# Lecture Notes: An Antibody Fv Against a DUF2283 Domain

The target is a DUF2283 domain-containing protein from the Asgard group.

Target sequence: MNISYDRVADALYIKFSNENIAESDEISDGIILDYNKDGKIIGIEILNYSKRNIDLNKLIMLHEEEIVAEVAVCR

Starting design, VH (H:) then VL (L:), each chain numbered sequentially from 1: VH: EVQLVQSGAEVKKPGESLRISCKGSGYKFNDHLVEWVRQMPGKGLEWMGDINADISDTNYSPSFQGHVTISADKSISTAYLQWSSLKASDTAMYYCARFGSSELPAFDYWGQGTLVTVSS VL: DIVMTQTPLSLPVTPGEPASISCKSSQSLLYSKSGKNYLTWYLQKPGQSPQLLIYWASNRASGVPDRFSGSGSGTDFTLKISRVEAEDVGVYYCQNGLNEPLTFGQGTKLEIK

Structure prediction before any mutation:
Amino acid sequence: MNISYDRVADALYIKFSNENIAESDEISDGIILDYNKDGKIIGIEILNYSKRNIDLNKLIMLHEEEIVAEVAVCR
Amino acid sequence: EVQLVQSGAEVKKPGESLRISCKGSGYKFNDHLVEWVRQMPGKGLEWMGDINADISDTNYSPSFQGHVTISADKSISTAYLQWSSLKASDTAMYYCARFGSSELPAFDYWGQGTLVTVSS
Amino acid sequence: DIVMTQTPLSLPVTPGEPASISCKSSQSLLYSKSGKNYLTWYLQKPGQSPQLLIYWASNRASGVPDRFSGSGSGTDFTLKISRVEAEDVGVYYCQNGLNEPLTFGQGTKLEIK
């Protein structure tokens, strides 16, 4: 799992796999899931990151399925 | 009040290692990137790279990639700039600075600088 | 890398007179999604650390006097001082904030003549 932040876009990216992105789906406002060809989640994009109350210390302790669930309910 | 306090001046010889520090106070250290900037004697400012201590994400200028290491210890609100093998051309003033935010995308507070002198 | 070119490199000014510094970037600093120009100005007074003056090309940082103004878009930017004071002496730097490496201009030394 790799996490990076884009200071200009105010976007956080969580990468679970080096696989190519086949599809992306915005599951809520500014939360985007990236999928491989088999429909497995391989990344998460979080827009307007600085304006959200996301606890990265909590997220880095979770497995990828738990991270997706936690982020999916964030507003 | 926001402050960045850097470690003291260093006098070194070529080939020696060195780590200098930058301690932030008066703000949430993990909410801001720490930037490193070199100023060679009589010269301008050069961006070296930065670190997001919260996620341990480092970015380097191509000019410094592989020559320096940027790191942080967020438990003590401190960032580091490190050389494994100093060159005489590393003689310079080194500043740390805080990146403000996506709404203030600039280096809004600067440390006092650390003078590094590398000579035979 | 985005190359930042400042002119002039040396700027002698009589106190009370205006000053103008040009900064040109080799690529546009306009971020299309926000419409903001990621161009920053700093002042380094003699013997001091740099200090923030202007961000997003025209926004004054907190505590910066209103005699300082920034303008421009895309690749061409200007810092203006409406009436130069003795405390304004130092080296002015523009900086690309759009793309890493976050390159600086070479600096403009403002001095009282």

Every structure described here, and every gain, loss or neutral result, is a computational estimate, not a measurement.

## The heavy-chain loops and their light-chain neighbours

Trial 1 makes a single mutation in CDR-H2, H:Asn52Ala. In the starting design, which is the first working design, H:Asn52 makes only marginal contact with target Tyr5. Predicted affinity is essentially unchanged, and the working design keeps Asn52. The new alanine has no lasting contact with the target. Since the asparagine was contributing little, trimming it probably costs little.

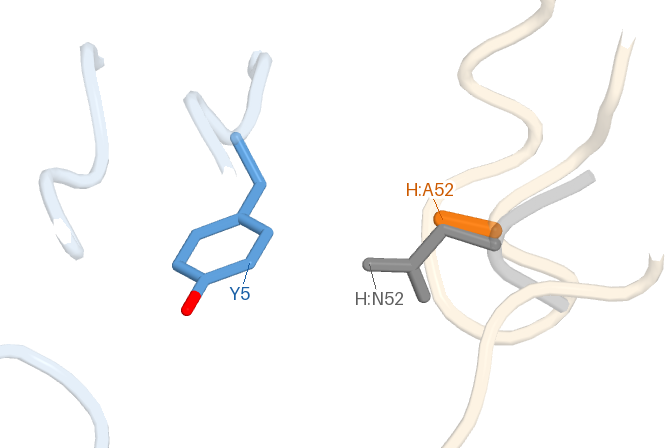
Close-up of H:Asn52Ala, with the old side chain in gray, the new one in orange and target Tyr5 in blue. Only one of the repeated predictions is pictured each time, with dashes for its possible hydrogen bonds; the text follows the consensus of the predictions, so the two can differ.

Trial 2 pairs H:Glu35Asp in CDR-H1 with H:Phe99Ile in CDR-H3. Both original residues meet target Arg7: Glu35 through a salt bridge, Phe99 by laying its ring against the arginine. Together the mutations are expected to reduce affinity, so neither is kept. The model does not place either new side chain with confidence, so no replacement contacts can be read. Aspartate keeps the negative charge, whereas isoleucine gives up the aromatic ring. The lost ring may be the larger problem, though this pair cannot show it.

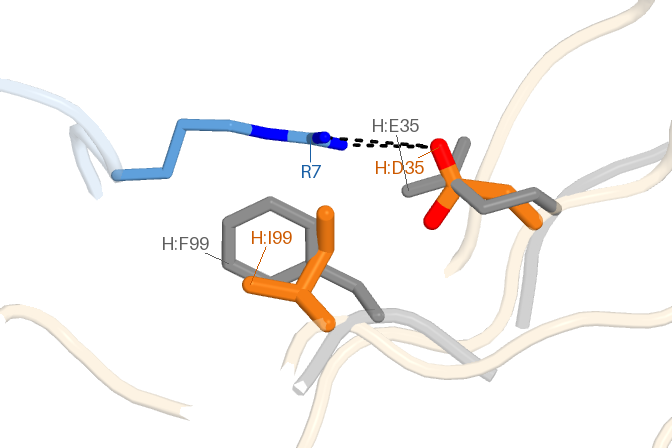
Close-up of H:Glu35Asp and H:Phe99Ile beside target Arg7.

Trial 3 combines H:Ser102Asn in CDR-H3 with L:Tyr31Asp in CDR-L1. H:Ser102 hydrogen-bonds to target Asp10 and Ser50 and also sits against Asp10, while L:Tyr31 covers target Val8. Predicted affinity is lower, and the working design stays as it was. Neither new residue has a reliable modelled position. One plausible reason is that aspartate replaces an aromatic ring with a charge next to nonpolar Val8. The asparagine may also contribute, and the trial does not separate the two.

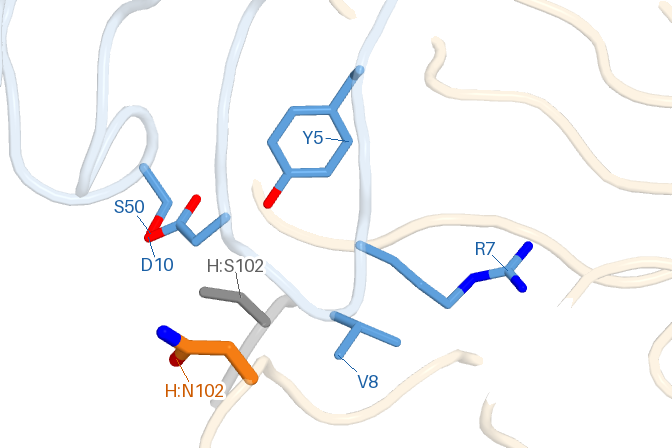
Close-up of H:Ser102Asn with target Tyr5, Arg7, Val8, Asp10 and Ser50.

Trial 4 joins H:Leu33Trp in CDR-H1 to L:Leu102Thr in CDR-L3. Both leucines have slight contact with target Arg7, and H:Leu33 also grazes Tyr5. The pair is expected to reduce affinity and is set aside. Again, the model gives no dependable position for either new side chain. Tryptophan is much larger than leucine and may be hard to accommodate at H:33, while threonine is smaller and more polar at L:102. Which change matters more is left open.

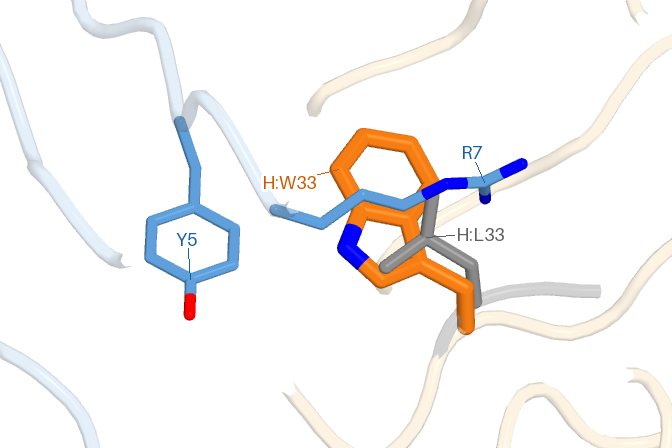
Close-up of H:Leu33Trp with target Tyr5 and Arg7.

## CDR-H2 along the target's strand and helix

Trial 5 changes two acidic residues in CDR-H2, H:Asp54Gln and H:Asp57Glu. Before the change, Asp54 has only a glancing contact with target Leu56, and Asp57 sits against Ser4. Predicted affinity is higher, and both mutations enter the working design. Gln54 now lies firmly against Leu56. Glu57 keeps its place on Ser4, and its side chain adds a hydrogen bond to the backbone of Tyr5. The unchanged H:Ile55 also gains contact with Tyr5. The likely reason is reach: each new side chain is longer than the aspartate it replaces. The two contributions cannot be divided.

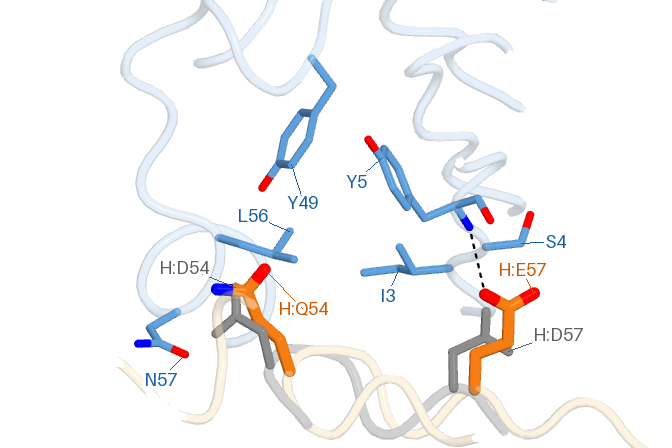
Close-up of H:Asp57Glu and H:Asp54Gln with target Ile3, Ser4, Tyr5, Tyr49, Leu56 and Asn57.

Trial 6 tests H:Gln54Tyr together with L:Leu102Met. In the working design, Gln54 rests on target Leu56, and L:Leu102 has only slight contact with Arg7. Predicted affinity is lower, so Gln54 and Leu102 remain. Yet the modelled contacts look richer: Tyr54 still covers Leu56 and its side chain hydrogen-bonds to that residue's backbone, while Met102 now rests against Arg7. The contacts do not explain this result, a useful reminder that counting interactions is not the same as ranking designs.

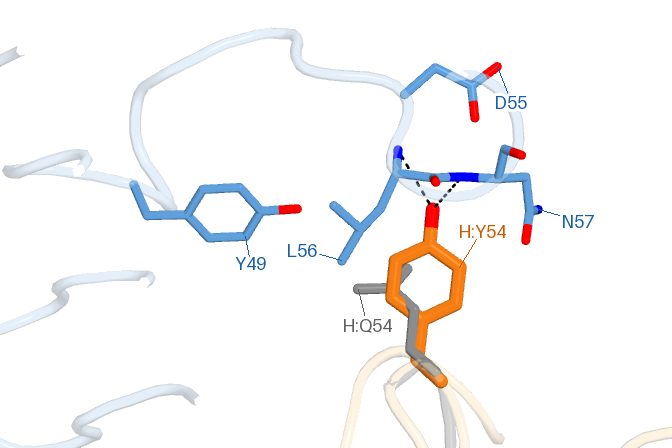
Close-up of H:Gln54Tyr with target Tyr49, Asp55, Leu56 and Asn57.

Trial 7 stays in CDR-H2 with H:Asp50Gly and H:Ile55Leu. Asp50 forms a salt bridge with target Arg7, and Ile55 lies across Ile3, Ser4, Tyr5 and Leu56. The combination is expected to reduce affinity greatly, and the working design is unchanged. Neither new residue is placed with confidence. Glycine has no side chain with which to answer the positive charge of Arg7, which probably accounts for part of the fall. The leucine is a subtler change of shape, and its share is unknown.

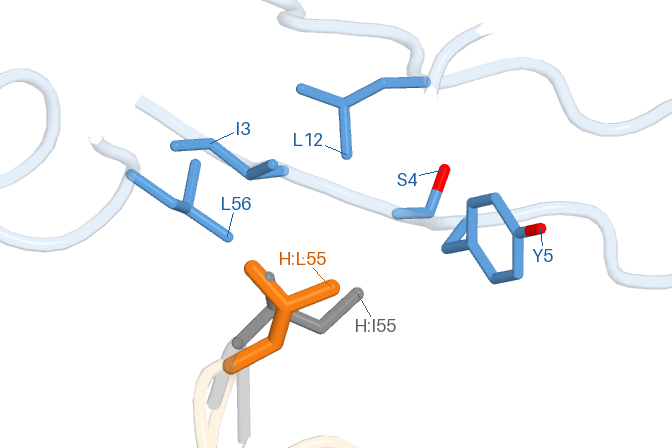
Close-up of H:Ile55Leu with target Ile3, Ser4, Tyr5, Leu12 and Leu56.

## CDR-H1, CDR-H3 and the light chain around Arg7 and Val8

Trial 8 is a single mutation in CDR-H1, H:Leu33Ile. The leucine has a slight contact with target Arg7. Predicted affinity is higher, and Ile33 joins the working design. The contact itself hardly changes, as isoleucine also just grazes Arg7. The two residues are alike in size and polarity and differ in where the side chain branches. The modelled contacts do not explain the gain, but because the mutation was made alone, the predicted gain does belong to it.

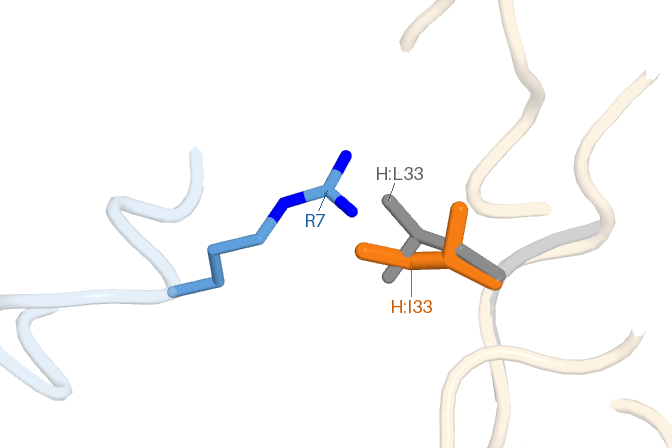
Close-up of H:Leu33Ile beside target Arg7.

Trial 9 moves to the light chain with L:Tyr38Arg in CDR-L1 and L:Leu98Tyr in CDR-L3. Tyr38 lies against target Val8, and Leu98 touches the same valine lightly. This pair is expected to reduce affinity, and the working design keeps both original residues. Arg38 still rests on Val8, and Tyr98 still has only a light contact there. A possible reason is that arginine puts a positive charge, rather than an aromatic ring, beside a nonpolar residue. The effect of Tyr98 cannot be told apart from it.

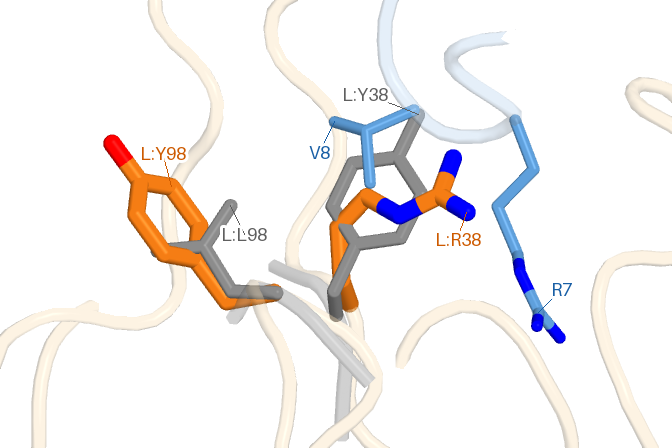
Close-up of L:Tyr38Arg and L:Leu98Tyr with target Arg7 and Val8.

Trial 10 shortens two heavy-chain residues near Arg7, with H:Ile33Ala and H:Phe99Ser. Ile33 has a slight contact with the target arginine, and Phe99 lies against it. Predicted affinity is much lower, and neither mutation is carried forward. Ala33 has no lasting contact with the target. Ser99 does form a hydrogen bond to Arg7, but the salt bridge from the unchanged L:Glu100 to Arg7 disappears. The new hydrogen bond probably does not make up for the nonpolar bulk lost at two positions.

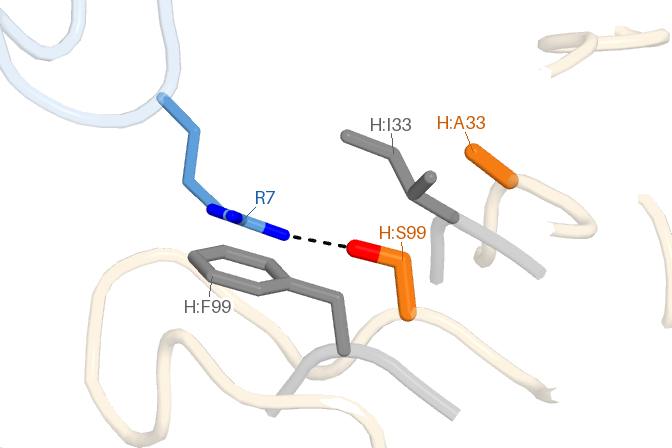
Close-up of H:Phe99Ser and H:Ile33Ala beside target Arg7.

## CDR-H2 together with the light chain

Trial 11 combines H:Glu57Asn with L:Tyr31Gly. Glu57 sits on target Ser4 and hydrogen-bonds through its side chain to the backbone of Tyr5, while L:Tyr31 covers Val8 and Ala9. The pair is expected to reduce affinity severely, leaving the working design as it was. Asn57 retains only a slight contact, now with Ile3, and Gly31 has no steady contact at all. Elsewhere, H:Ser102 loses its hydrogen bond to target Ser50. Both replacements are smaller, so lost reach and lost surface are a reasonable joint explanation.

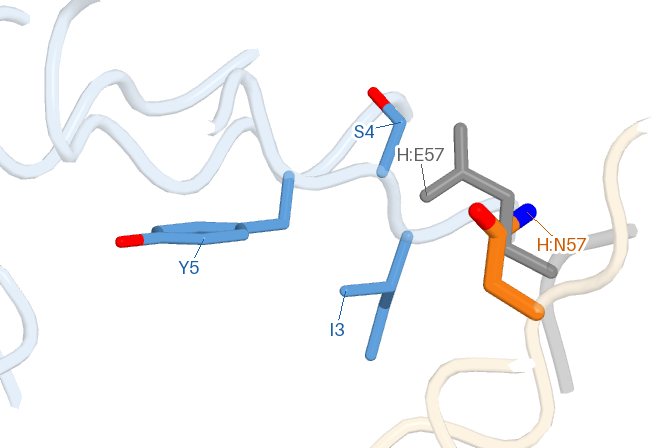
Close-up of H:Glu57Asn with target Ile3, Ser4 and Tyr5.

Trial 12 pairs L:Tyr38Asn with L:Leu102Pro. Tyr38 lies on target Val8, and Leu102 lightly touches Arg7. Predicted affinity is far lower, and both mutations are dropped. Asn38 makes only a marginal contact with Val8, and Pro102 does no more at Arg7 than leucine did. H:Ile33 settles more firmly against Arg7, but L:Tyr31 loses Ala9 and L:Glu100 loses its salt bridge with Arg7. A small polar side chain is probably a poor substitute for tyrosine's ring beside Val8, although proline may also do harm.

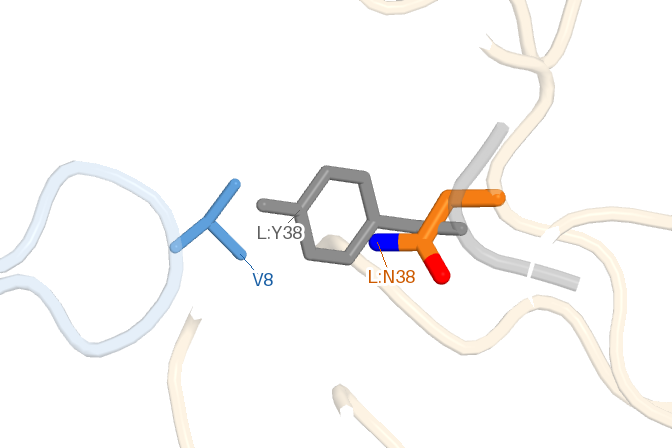
Close-up of L:Tyr38Asn beside target Val8.

Trial 13 combines H:Asp50Thr with L:Tyr38Asp. Asp50 holds its salt bridge with target Arg7, and Tyr38 rests on Val8. Predicted affinity is lower, and the working design stands. Thr50 and Asp38 each keep only a slight contact with the residue their predecessor met. H:Ile33 gains contact with Tyr5 and Arg7, while H:Ser102 loses its hydrogen bond to Ser50. Threonine is uncharged and cannot form a salt bridge with Arg7, a likely part of the loss alongside the missing tyrosine ring.

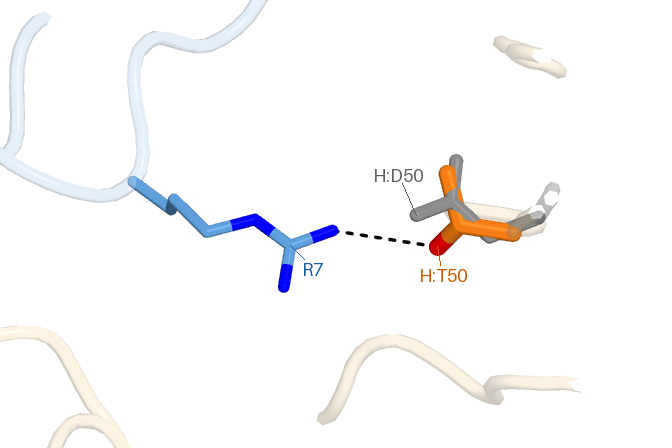
Close-up of H:Asp50Thr beside target Arg7.

Trial 14 introduces two phenylalanines, H:Asn52Phe and L:Leu102Phe. Asn52 has slight contact with target Tyr5, and Leu102 has slight contact with Arg7. The pair is expected to enhance affinity, and both mutations enter the working design. Phe52 now lies against Tyr5 and Phe102 against Arg7, with H:Ile33 also closing on Arg7. There are costs: H:Ser102 loses its hydrogen bond to Ser50, L:Tyr31 loses Ala9, and L:Glu100 loses its salt bridge with Arg7. The added aromatic surface plausibly outweighs them, but the credit cannot be split between the two rings.

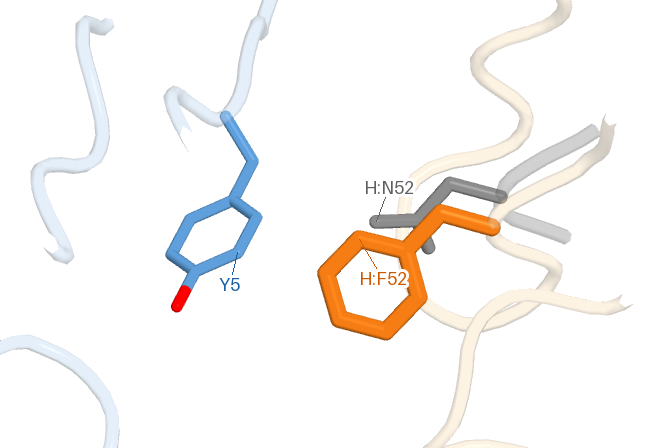
Close-up of H:Asn52Phe beside target Tyr5.

Trial 15 returns to two familiar positions with H:Asp50Arg and L:Tyr38Ile. Asp50 is in its salt bridge with target Arg7, and Tyr38 lies on Val8. Predicted affinity is much lower, and the working design is retained. Arg50 has only a slight contact, with Tyr5. Ile38 still covers Val8, and H:Ser102 gains contact with that valine. The probable reason is charge: an arginine now stands where an acid had paired with the target's own arginine.

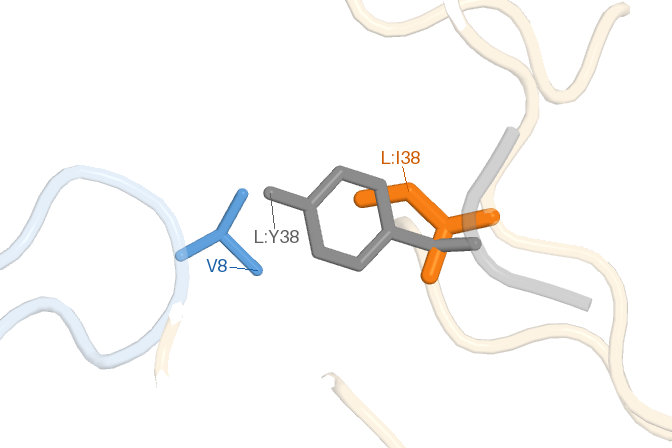
Close-up of L:Tyr38Ile beside target Val8.

## CDR-H1, CDR-H3 and the tip of CDR-H2

Trial 16 pairs H:Glu35Asp with H:Phe99Tyr. Glu35 forms a salt bridge with target Arg7, and Phe99 lies against the same residue. Predicted affinity is about the same, so the working design is not replaced. Asp35 keeps the salt bridge and Tyr99 keeps the contact. That fits the chemistry, since one mutation preserves the negative charge and the other the aromatic ring.

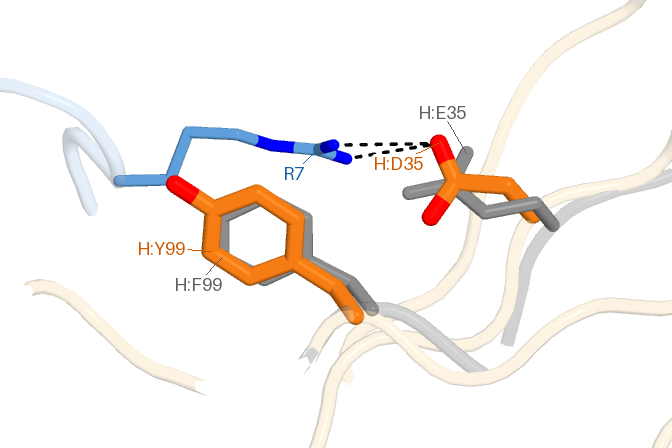
Close-up of H:Glu35Asp and H:Phe99Tyr beside target Arg7.

Trial 17 combines H:Gln54Glu with L:Leu98Gly. In the current working design, Gln54 hydrogen-bonds to target Tyr49 and lies against it, while Leu98 lightly touches Val8. The pair is expected to reduce affinity, and it is not adopted. Glu54 leaves Tyr49 and rests on Leu56 instead, and Gly98 still has a slight contact with Val8. Losing the Tyr49 contacts, with a charge now set beside nonpolar Leu56, may explain the drop, but the glycine cannot be excluded.

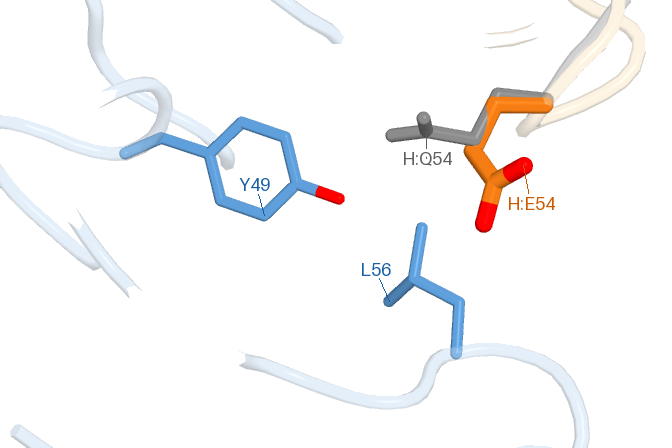
Close-up of H:Gln54Glu with target Tyr49 and Leu56.

Trial 18 makes H:Phe99Tyr on its own. Phe99 lies against target Arg7. Predicted affinity shows no real change, and the working design keeps phenylalanine. Tyr99 occupies the same ground against Arg7. The added hydroxyl appears to bring neither benefit nor harm, presumably because the ring is retained.

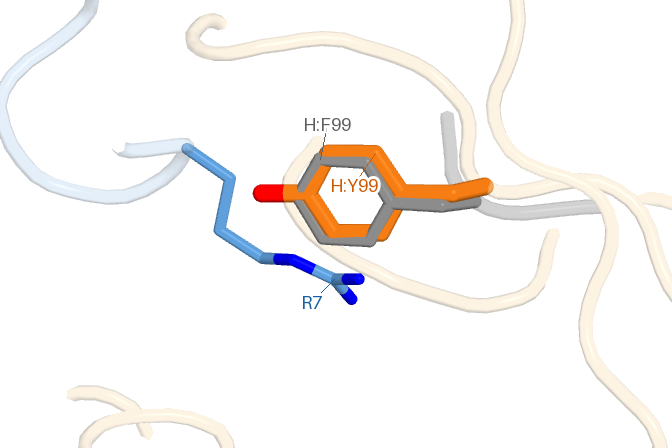
Close-up of H:Phe99Tyr beside target Arg7.

The best design overall is therefore the one set by trial 14. It carries H:Leu33Ile, H:Asn52Phe, H:Asp54Gln, H:Asp57Glu and L:Leu102Phe, and its predicted affinity is far higher than that of the starting design. The model is only moderately confident in its interface.

Final design, VH then VL: VH: EVQLVQSGAEVKKPGESLRISCKGSGYKFNDHIVEWVRQMPGKGLEWMGDIFAQISETNYSPSFQGHVTISADKSISTAYLQWSSLKASDTAMYYCARFGSSELPAFDYWGQGTLVTVSS VL: DIVMTQTPLSLPVTPGEPASISCKSSQSLLYSKSGKNYLTWYLQKPGQSPQLLIYWASNRASGVPDRFSGSGSGTDFTLKISRVEAEDVGVYYCQNGLNEPFTFGQGTKLEIK

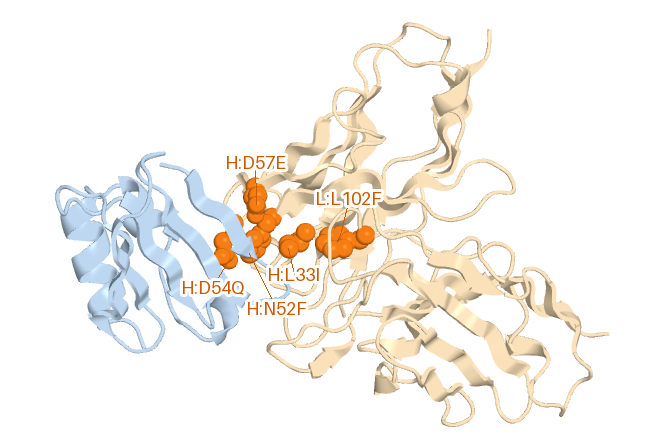
The whole final complex, with the target in pale blue, the binder in pale orange and the side chains that differ from the start as orange spheres.

## What this target wants from a binder

Target Arg7 is the centre of the interface, and the predictions favor surrounding it with negative charge and nonpolar or aromatic surface. At H:50, keep aspartate: glycine, threonine and arginine all appear in losing pairs. At H:35, an acid is favored, and aspartate seems tolerated beside an aromatic H:99. At H:99, keep a ring. Tyrosine matches phenylalanine when tested alone, while isoleucine and serine occur only in losing pairs. Isoleucine is preferred at H:33, where its gain over leucine was isolated. Phenylalanine is the best choice seen at L:102, though it was tested only alongside H:Asn52Phe. The L:Glu100 salt bridge is absent from the final model, so it does not look indispensable.

Along the target's strand and helix, the predictions favor phenylalanine at H:52 against Tyr5, glutamate at H:57 for Ser4 and the Tyr5 backbone, and uncharged, polar glutamine at H:54 near Tyr49 and Leu56. Isoleucine at H:55 spans several nonpolar neighbours. Leucine there was tried only alongside the loss of Asp50, so its own effect is unknown.

Beside Val8, tyrosine at L:31 and L:38 is the safest choice. Every replacement tried fell in a losing pair, but none was tested alone, and isoleucine at L:38 kept the contact. What the predictions advise against is removing the acid at H:50, stripping the ring from H:99, and placing small or charged residues next to Val8.